Tuning a minibinder against biotin carboxyl carrier protein

The target is the biotin carboxyl carrier protein of acetyl-CoA carboxylase from Streptomyces.

Target sequence: MPSDSNSPAHVVKSPVVGTFYEAPQGGGEPFVTVGQRVAVGDVLGIVEAMEVMNHIEANEAGVVTARLVKDGAPVEYDEPLFTIA

Starting binder: GPLSPRQVEFLLSTLAALFRQEARQAEEVPPDELPELHARYARNKLEIYERLERGGALSPEDAAGMERARRVIAEYEELERARRAAQ

Folding the sequences together gives this model.
């Protein structure tokens, strides 16, 4: 009986083709871990496209339920990177 | 070589985000997890400070921040050594 919908998990996607990094630099700590509560605007990771770096930010508050890519992995435009619930 | 204005802007924006995220996370974790939280953020801030320094863009204010980050890390590492020694 679907009378009320809960907010579905939000999927955070890459805005560019590039390389995903979980930390500010390869030697740092991950910006977030699975199970961490985040707020809108929190940096979750970075996607680097050639000479341009992009923060990947939460646009919903909630708990990070999954990271769908590995540190250092290539990503495509609109590729899912994180889920937040 | 020296950092471009775009690179400096990105590094400073990342640093600002780390400070904001640290403050929010500190309100959500149990008190006994605060030292580890602050050390984790300090390590990430230090990476940014060192990039600014190597690129010639470390202001005196940021240099003070870099030293504070080092102290936070050192204090946490000492705490952890003491905890291990007590086990």
């Amino acid at each position: 009986m679907p009378s009320d919908s809960n907010s579905p998990a939000h999927v955070v996607k890459s805005p560019v083709v590039g390389t995903f990094y979980e930390a500010p630099q390869g030697g740092g700590e991950p910006f977030v871990t699975v199970g961490q509560r985040v707020a809108v605007g929190d940096v979750l990771g970075i996607v680097e496209a050639m000479e341009v770096m992009n923060h990947i930010e939460a646009n919903e508050a909630g708990v990070v339920t999954a990271r769908l890519v590995k540190d250092g992995a290539p990503v495509e435009y609109d590729e899912p990177l994180f889920t937040i619930a | 070589g020296p950092l471009s204005p775009r690179q400096v802007e990105f590094l400073l924006s990342t640093l600002a985000a780390l400070f904001r995220q640290e403050a929010r996370q500190a309100e959500e974790v149990p008190p006994d997890e605060l030292p580890e939280l602050h050390a984790r953020y300090a390590r990430n801030k230090l990476e940014i400070y060192e990039r600014l320094e190597r690129g010639g863009a470390l202001s005196p204010e940021d240099a003070a921040g870099m030293e504070r980050a080092r102290r936070v890390i050192a204090e946490y590492e000492e705490l952890e050594r003491a905890r291990r020694a007590a086990q």

Every structure and binding effect described here is computed, and none has been measured.

1. The first mutant of the binder is Ser13→Thr + Gln25→Ala + Asn44→Arg. In helix 1, Ser13 grazes target His55, while Gln25 rests on target Gln36 and hydrogen-bonds to the Arg37 backbone. In helix 2, Asn44 meets target Pro24 and Glu29, bonding to the latter's backbone. Relative to the starting design, our first incumbent, the combination is predicted to harm binding. Arg44 gains a salt bridge to target Glu29, but Ala25 has no lasting contact, and binder Arg40 loses its bond to the target's Pro30 backbone. Such losses may outweigh the gains.

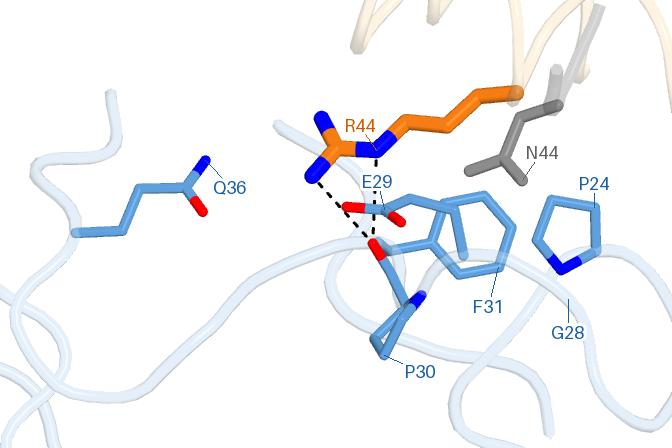
Asn44→Arg, with the old side chain gray, the new one orange, and target residues including Pro24, Glu29 and Phe31 blue. Throughout, dashed lines are the polar contacts of just the one model drawn; the text counts only contacts that most of the models share.

2. Phe10→Met + Glu28→Leu alters both ends of helix 1. Phe10 nestles against target Ile46, Met53 and His55, and Glu28 lies against target Arg37. The prediction marks this mutant as strongly affinity-lowering. Leu28 still reaches Arg37, but Met10 keeps only Met53, and the binder shifts position. A flexible chain probably covers this patch less well than a broad ring, though the replacements are not tested separately.

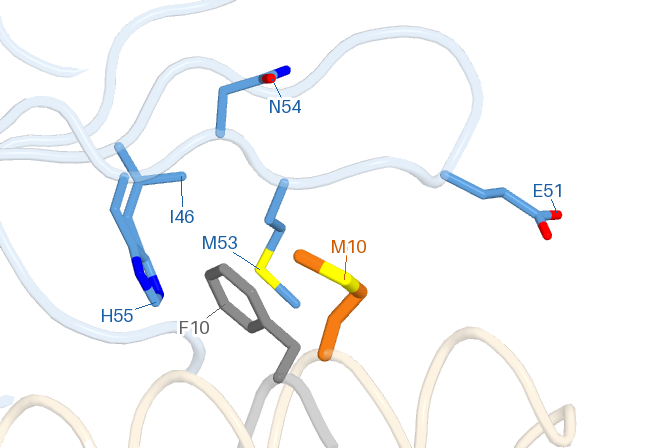
Phe10→Met beside target Ile46, Met53 and His55.

3. Asp32→Glu + Glu78→Arg changes residues in helices 2 and 3, neither in regular contact with the target. With this pair, the binder's predicted hold tightens, and the mutant becomes the incumbent. The new side chains also stay off the interface, and binder Glu28 eases away from target Arg37, so the contacts do not explain the gain.

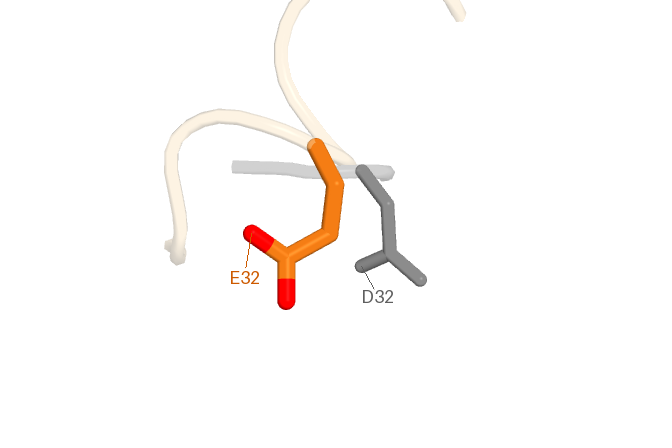
Asp32→Glu, with no target residue near enough to draw.

4. In Glu28→Lys + Tyr41→Phe + Arg54→Tyr, the original residues are peripheral: Glu28 skims target Arg37, while in helix 2 Tyr41 skims target Gln36 and Arg54 has no stable partner. After these replacements, the binder is expected to bind more loosely than the incumbent. None of the new residues engages the target, and binder Gln25 loses its bond to the Arg37 backbone. Placing a positive lysine near that arginine may contribute.

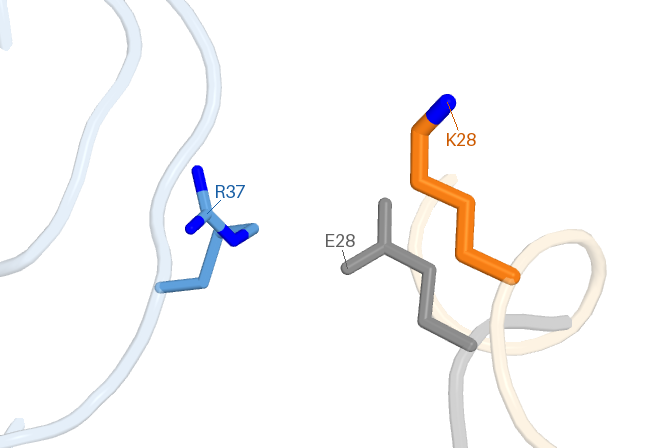
Glu28→Lys beside target Arg37.

5. Leu15→Val replaces a helix 1 residue that makes no sustained contact with the target. According to the prediction, this mutant binds worse than the incumbent. Val15 makes no such contact either, so any explanation is indirect. Valine is shorter and less comfortable in helices than leucine, and might unsettle the neighboring interface residue, Thr14.

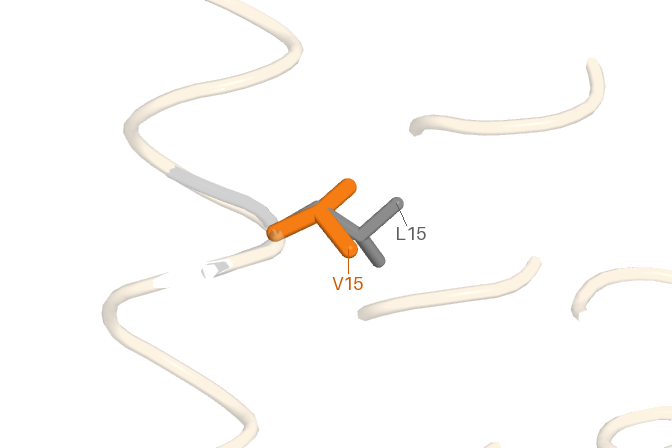
Leu15→Val, with no target residue within drawing range.

6. Phe10→Thr + Arg40→Asn + Glu47→Leu involves both binding helices. Phe10 covers target Ile46, Met53, Asn54 and His55. On helix 2, Arg40 leans on target Glu29, and Glu47 on the target loop at Gln25, Gly27 and Gly28. The computed consequence for complex formation is a large loss. No reliable binding arrangement emerges, so new contacts cannot be read. Removing the aromatic ring is a plausible cause, as in mutant 2.

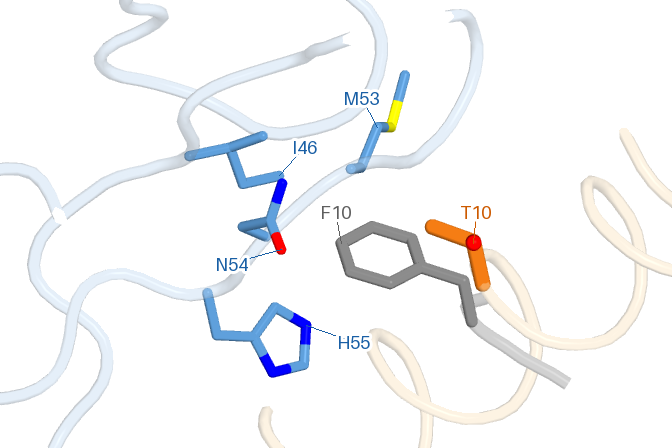
Phe10→Thr with target Ile46, Met53, Asn54 and His55.

7. Next comes Gln21→Trp + Arg24→Val + Glu47→Thr. On helix 1, Gln21 lies across target Asp42 and Val43 and hydrogen-bonds to the Val43 backbone, while Arg24 touches target Ala39 and forms a salt bridge with Asp42. Glu47 borders the target's glycine-rich loop. Relative to the incumbent, the set is predicted to be highly detrimental. The binder cannot be placed with confidence, perhaps because tryptophan crowds the interface while valine gives up the salt bridge.

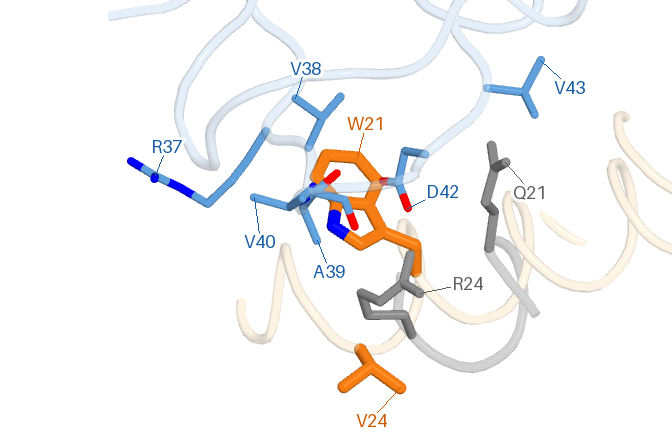
Gln21→Trp + Arg24→Val overlaid on the earlier pose, near target Ala39, Asp42 and Val43.

8. Phe10→Gln + Gln21→Ile + Glu47→Ser replaces the ring on target Ile46 and Met53, the amide bonded to target Val43, and the acid beside target Gly27. This mutant is computed to be sharply affinity-lowering. Its position on the target is uncertain. Polar glutamine may suit the greasy patch poorly, and branched isoleucine may fit awkwardly at position 21, but their effects cannot be separated.

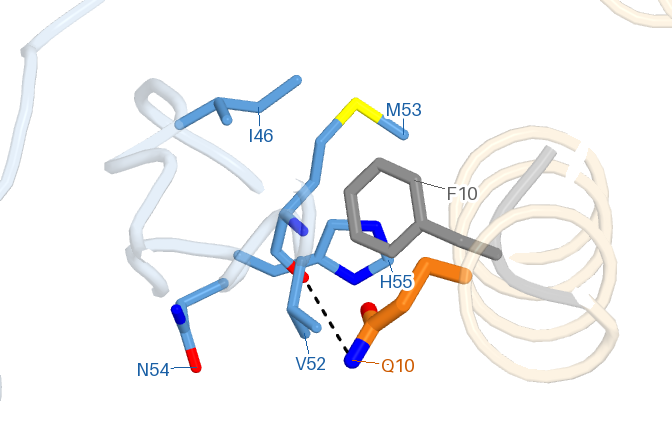
Phe10→Gln among target Ile46, Val52, Met53 and His55.

9. Arg24→Pro + Glu28→Lys + Arg43→Tyr changes the salt-bridge partner of target Asp42 along with lighter contacts: Glu28 brushes target Arg37, and Arg43, in helix 2, brushes target Glu29. With these replacements, the modelled grip loosens greatly. There is no trustworthy complex to inspect. Proline is a natural suspect, since it carries no charge and lacks the backbone NH needed to continue a helix.

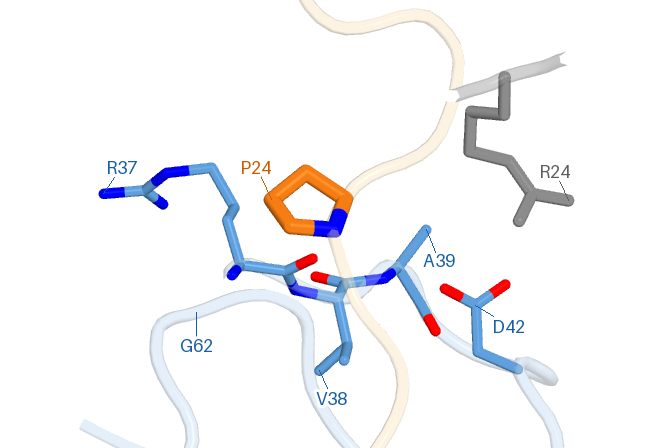
Arg24→Pro superimposed on the earlier pose, with target Arg37, Ala39 and Asp42.

10. In Thr14→Phe + Arg24→Lys + Arg40→Gln, the outgoing threonine of helix 1 sits against target Phe31 and hydrogen-bonds to His55, while the arginines meet target Asp42 and Glu29, respectively. After the change, the binder is expected to bind far more loosely. No convincing placement is found. Phenylalanine cannot supply threonine's hydrogen bond and may be too large here, although losing the arginines could also matter.

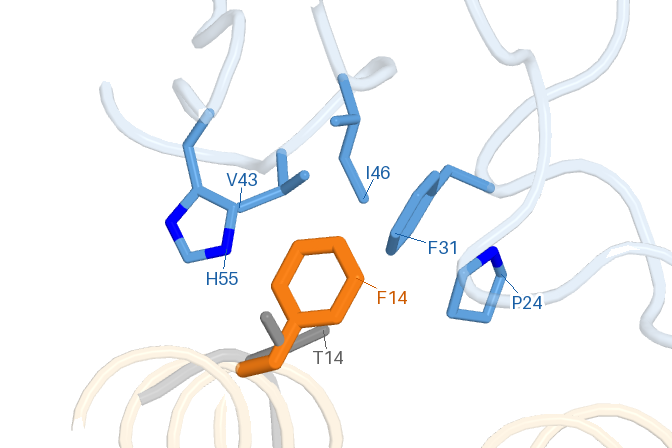
Thr14→Phe laid onto the earlier pose, near target Phe31, Ile46 and His55.

11. Gln21→Phe changes only the residue that spans target Asp42 and Val43 and bonds to the Val43 backbone. The prediction has this mutant binding much worse than the incumbent. Its docking is unresolved. The ring removes hydrogen bonding and adds rigid bulk, and this result alone cannot say which matters more.

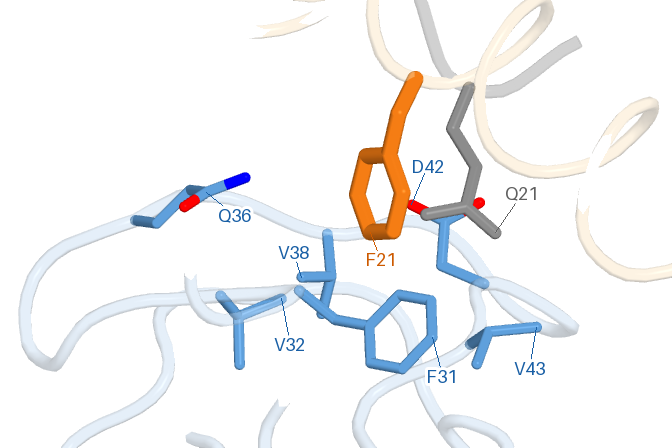
Gln21→Phe with target Phe31, Val38, Asp42 and Val43.

12. Gln21→Gly takes the same contact with target Asp42 and Val43 to the opposite extreme of size. For complex formation, the predicted result is a heavy loss. Again no dependable geometry emerges. Glycine offers no side chain for packing and tends to weaken helices, so simply avoiding bulk appears insufficient.

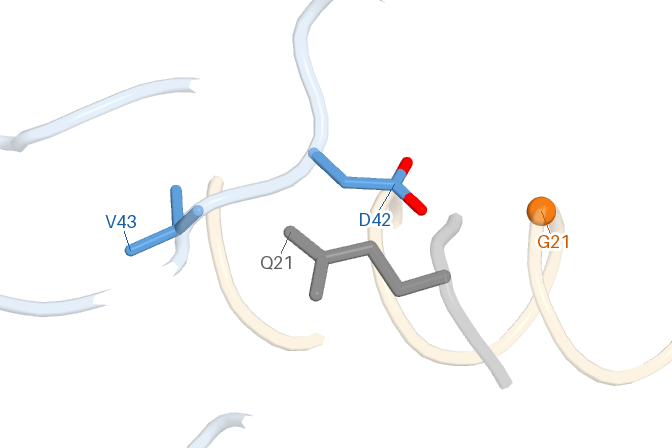
Gln21→Gly overlaid on the earlier pose, beside target Asp42 and Val43.

13. Gln21→His + Arg40→Leu swaps the amide at target Val43 for a polar ring, and the arginine against target Glu29 for a hydrocarbon. Compared with the incumbent, the pair is computed to be very damaging to binding. The new contacts are too uncertain to describe. Histidine may share phenylalanine's awkward shape, while leucine cannot complement the negative charge of Glu29.

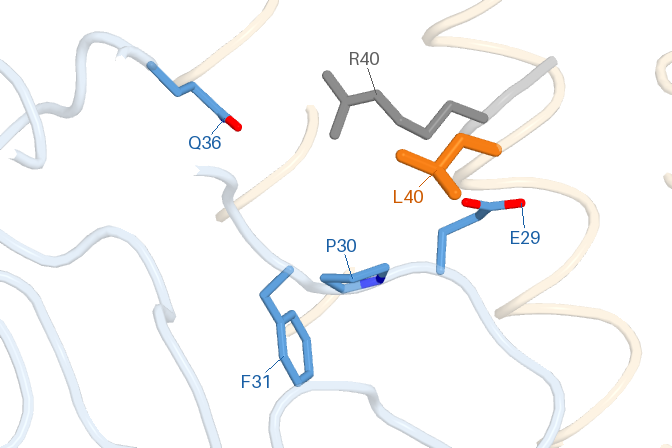
Arg40→Leu superimposed on the earlier pose, with target Glu29, Pro30, Phe31 and Gln36.

14. Glu28→Asp + Glu47→Arg shortens the acid grazing target Arg37 and reverses the charge beside target Gln25, Gly27 and Gly28. The prediction classes this mutant as roughly affinity-preserving, and the incumbent stays. Asp28 still grazes Arg37, while Arg47 keeps the loop contacts and adds hydrogen bonds to the target backbone at Gly26 and Gly27. This loop seems to accept a long polar side chain of either charge, and extra bonds need not bring a net benefit.

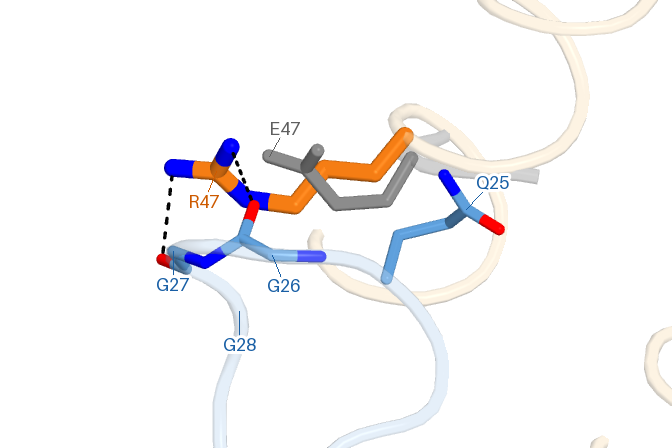
Glu47→Arg alongside target Gln25, Gly26, Gly27 and Gly28.

15. Gln21→Met puts a nonpolar chain of similar length where glutamine touches target Asp42 and bonds to the Val43 backbone. With this replacement, the modelled hold tightens, making the mutant the new incumbent. Met21 lies against the same residues without the hydrogen bond, so that bond is dispensable. Taken with the other replacements here, this suggests the site favors a flexible, unbranched chain of about this length.

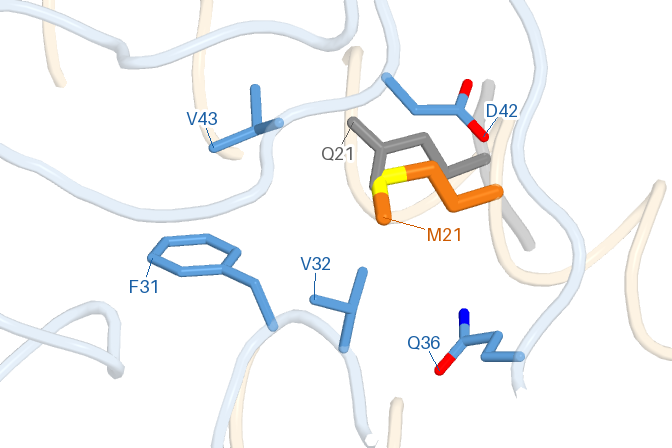
Gln21→Met among target Phe31, Gln36, Asp42 and Val43.

16. Phe19→Glu + Met21→Gln + Lys45→Arg returns glutamine to the spot where methionine meets target Asp42 and Val43. Phe19 in helix 1 and Lys45 in helix 2 have no persistent target contacts. After these replacements, the binder is predicted to bind more tightly, and it takes over as incumbent. Gln21 regains its backbone bond, while Glu19 and Arg45 remain off the interface. Binder Gln7 now reaches target Met53, and Glu47 reaches target Pro24 and bonds to the Glu29 backbone, although binder Gln25 and Asn44 give up some contact. Since methionine outdid glutamine on its own, the gain probably involves Glu19, Arg45 or both, perhaps through an adjustment of the helices.

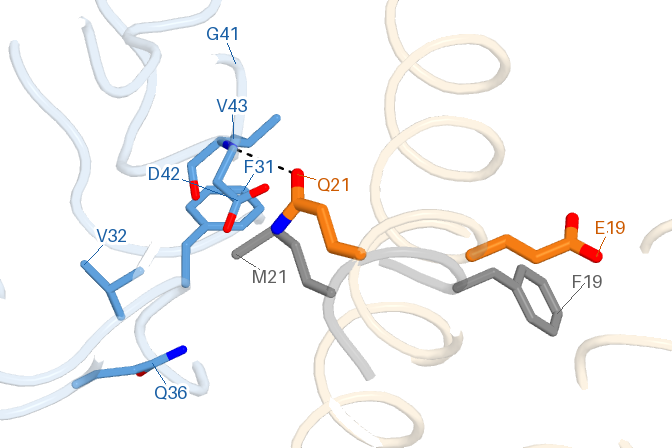
Met21→Gln + Phe19→Glu, with target Phe31, Gln36, Asp42 and Val43.

17. Leu18→Thr + Gln25→Asn shortens two helix 1 residues. Leu18 presses on target Phe31, and Gln25 lightly touches target Gln36, Arg37 and Asp42. By the prediction, this mutant binds less well than the incumbent. Thr18 still meets Phe31, and Asn25 brushes only Gln36 and Arg37. A small polar residue is probably a poorer partner than leucine for the aromatic ring, though asparagine's shorter reach may share the blame.

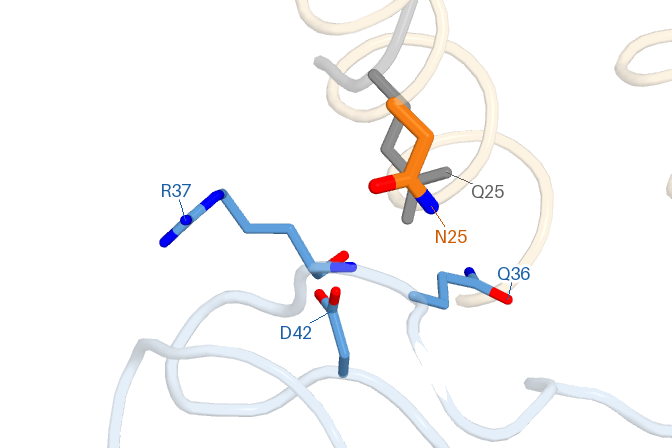
Gln25→Asn on the binder, near target Gln36, Arg37 and Asp42.

The best design overall is mutant 16, predicted to bind far better than the start, with a confidently modelled interface. It carries Phe19→Glu + Asp32→Glu + Lys45→Arg + Glu78→Arg, none of which makes steady contact with the target.

Final binder: GPLSPRQVEFLLSTLAALERQEARQAEEVPPEELPELHARYARNRLEIYERLERGGALSPEDAAGMERARRVIAEYERLERARRAAQ

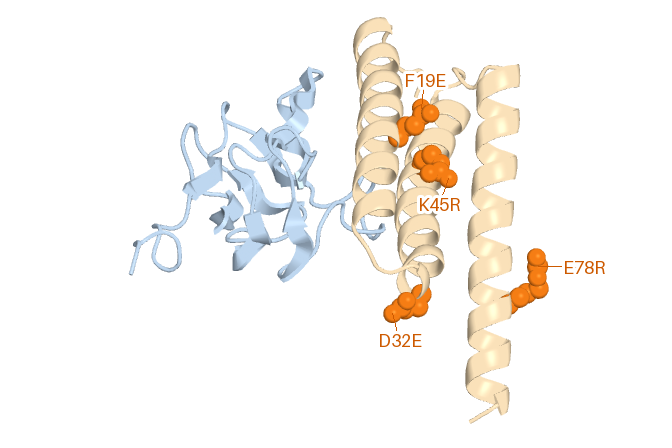
The final complex, with the target pale blue, the binder pale orange, and side chains that differ from the start as orange spheres.

For this target, the predictions favor a first helix that offers an aromatic Phe10 to target Ile46, Met53 and His55, a small hydrogen-bonding Thr14 to target His55, a hydrophobic Leu18 to target Phe31, and a positive Arg24 to target Asp42. These preferences are inferred from combined replacements. The evidence is most direct at position 21, where methionine or glutamine suits target Asp42 and Val43.

On the second helix, the favored designs pair Arg40 with target Glu29 and line the target's loop from Pro24 to Glu29 with polar side chains, including Asn44 and a long residue of either charge at 47. Positions outside the interface deserve attention too, since they move predicted binding in both directions. The predictions argue against rings or glycine at 21 and valine at 15 and, less directly, against losing the ring at 10, adding bulk at 14 or placing proline at 24.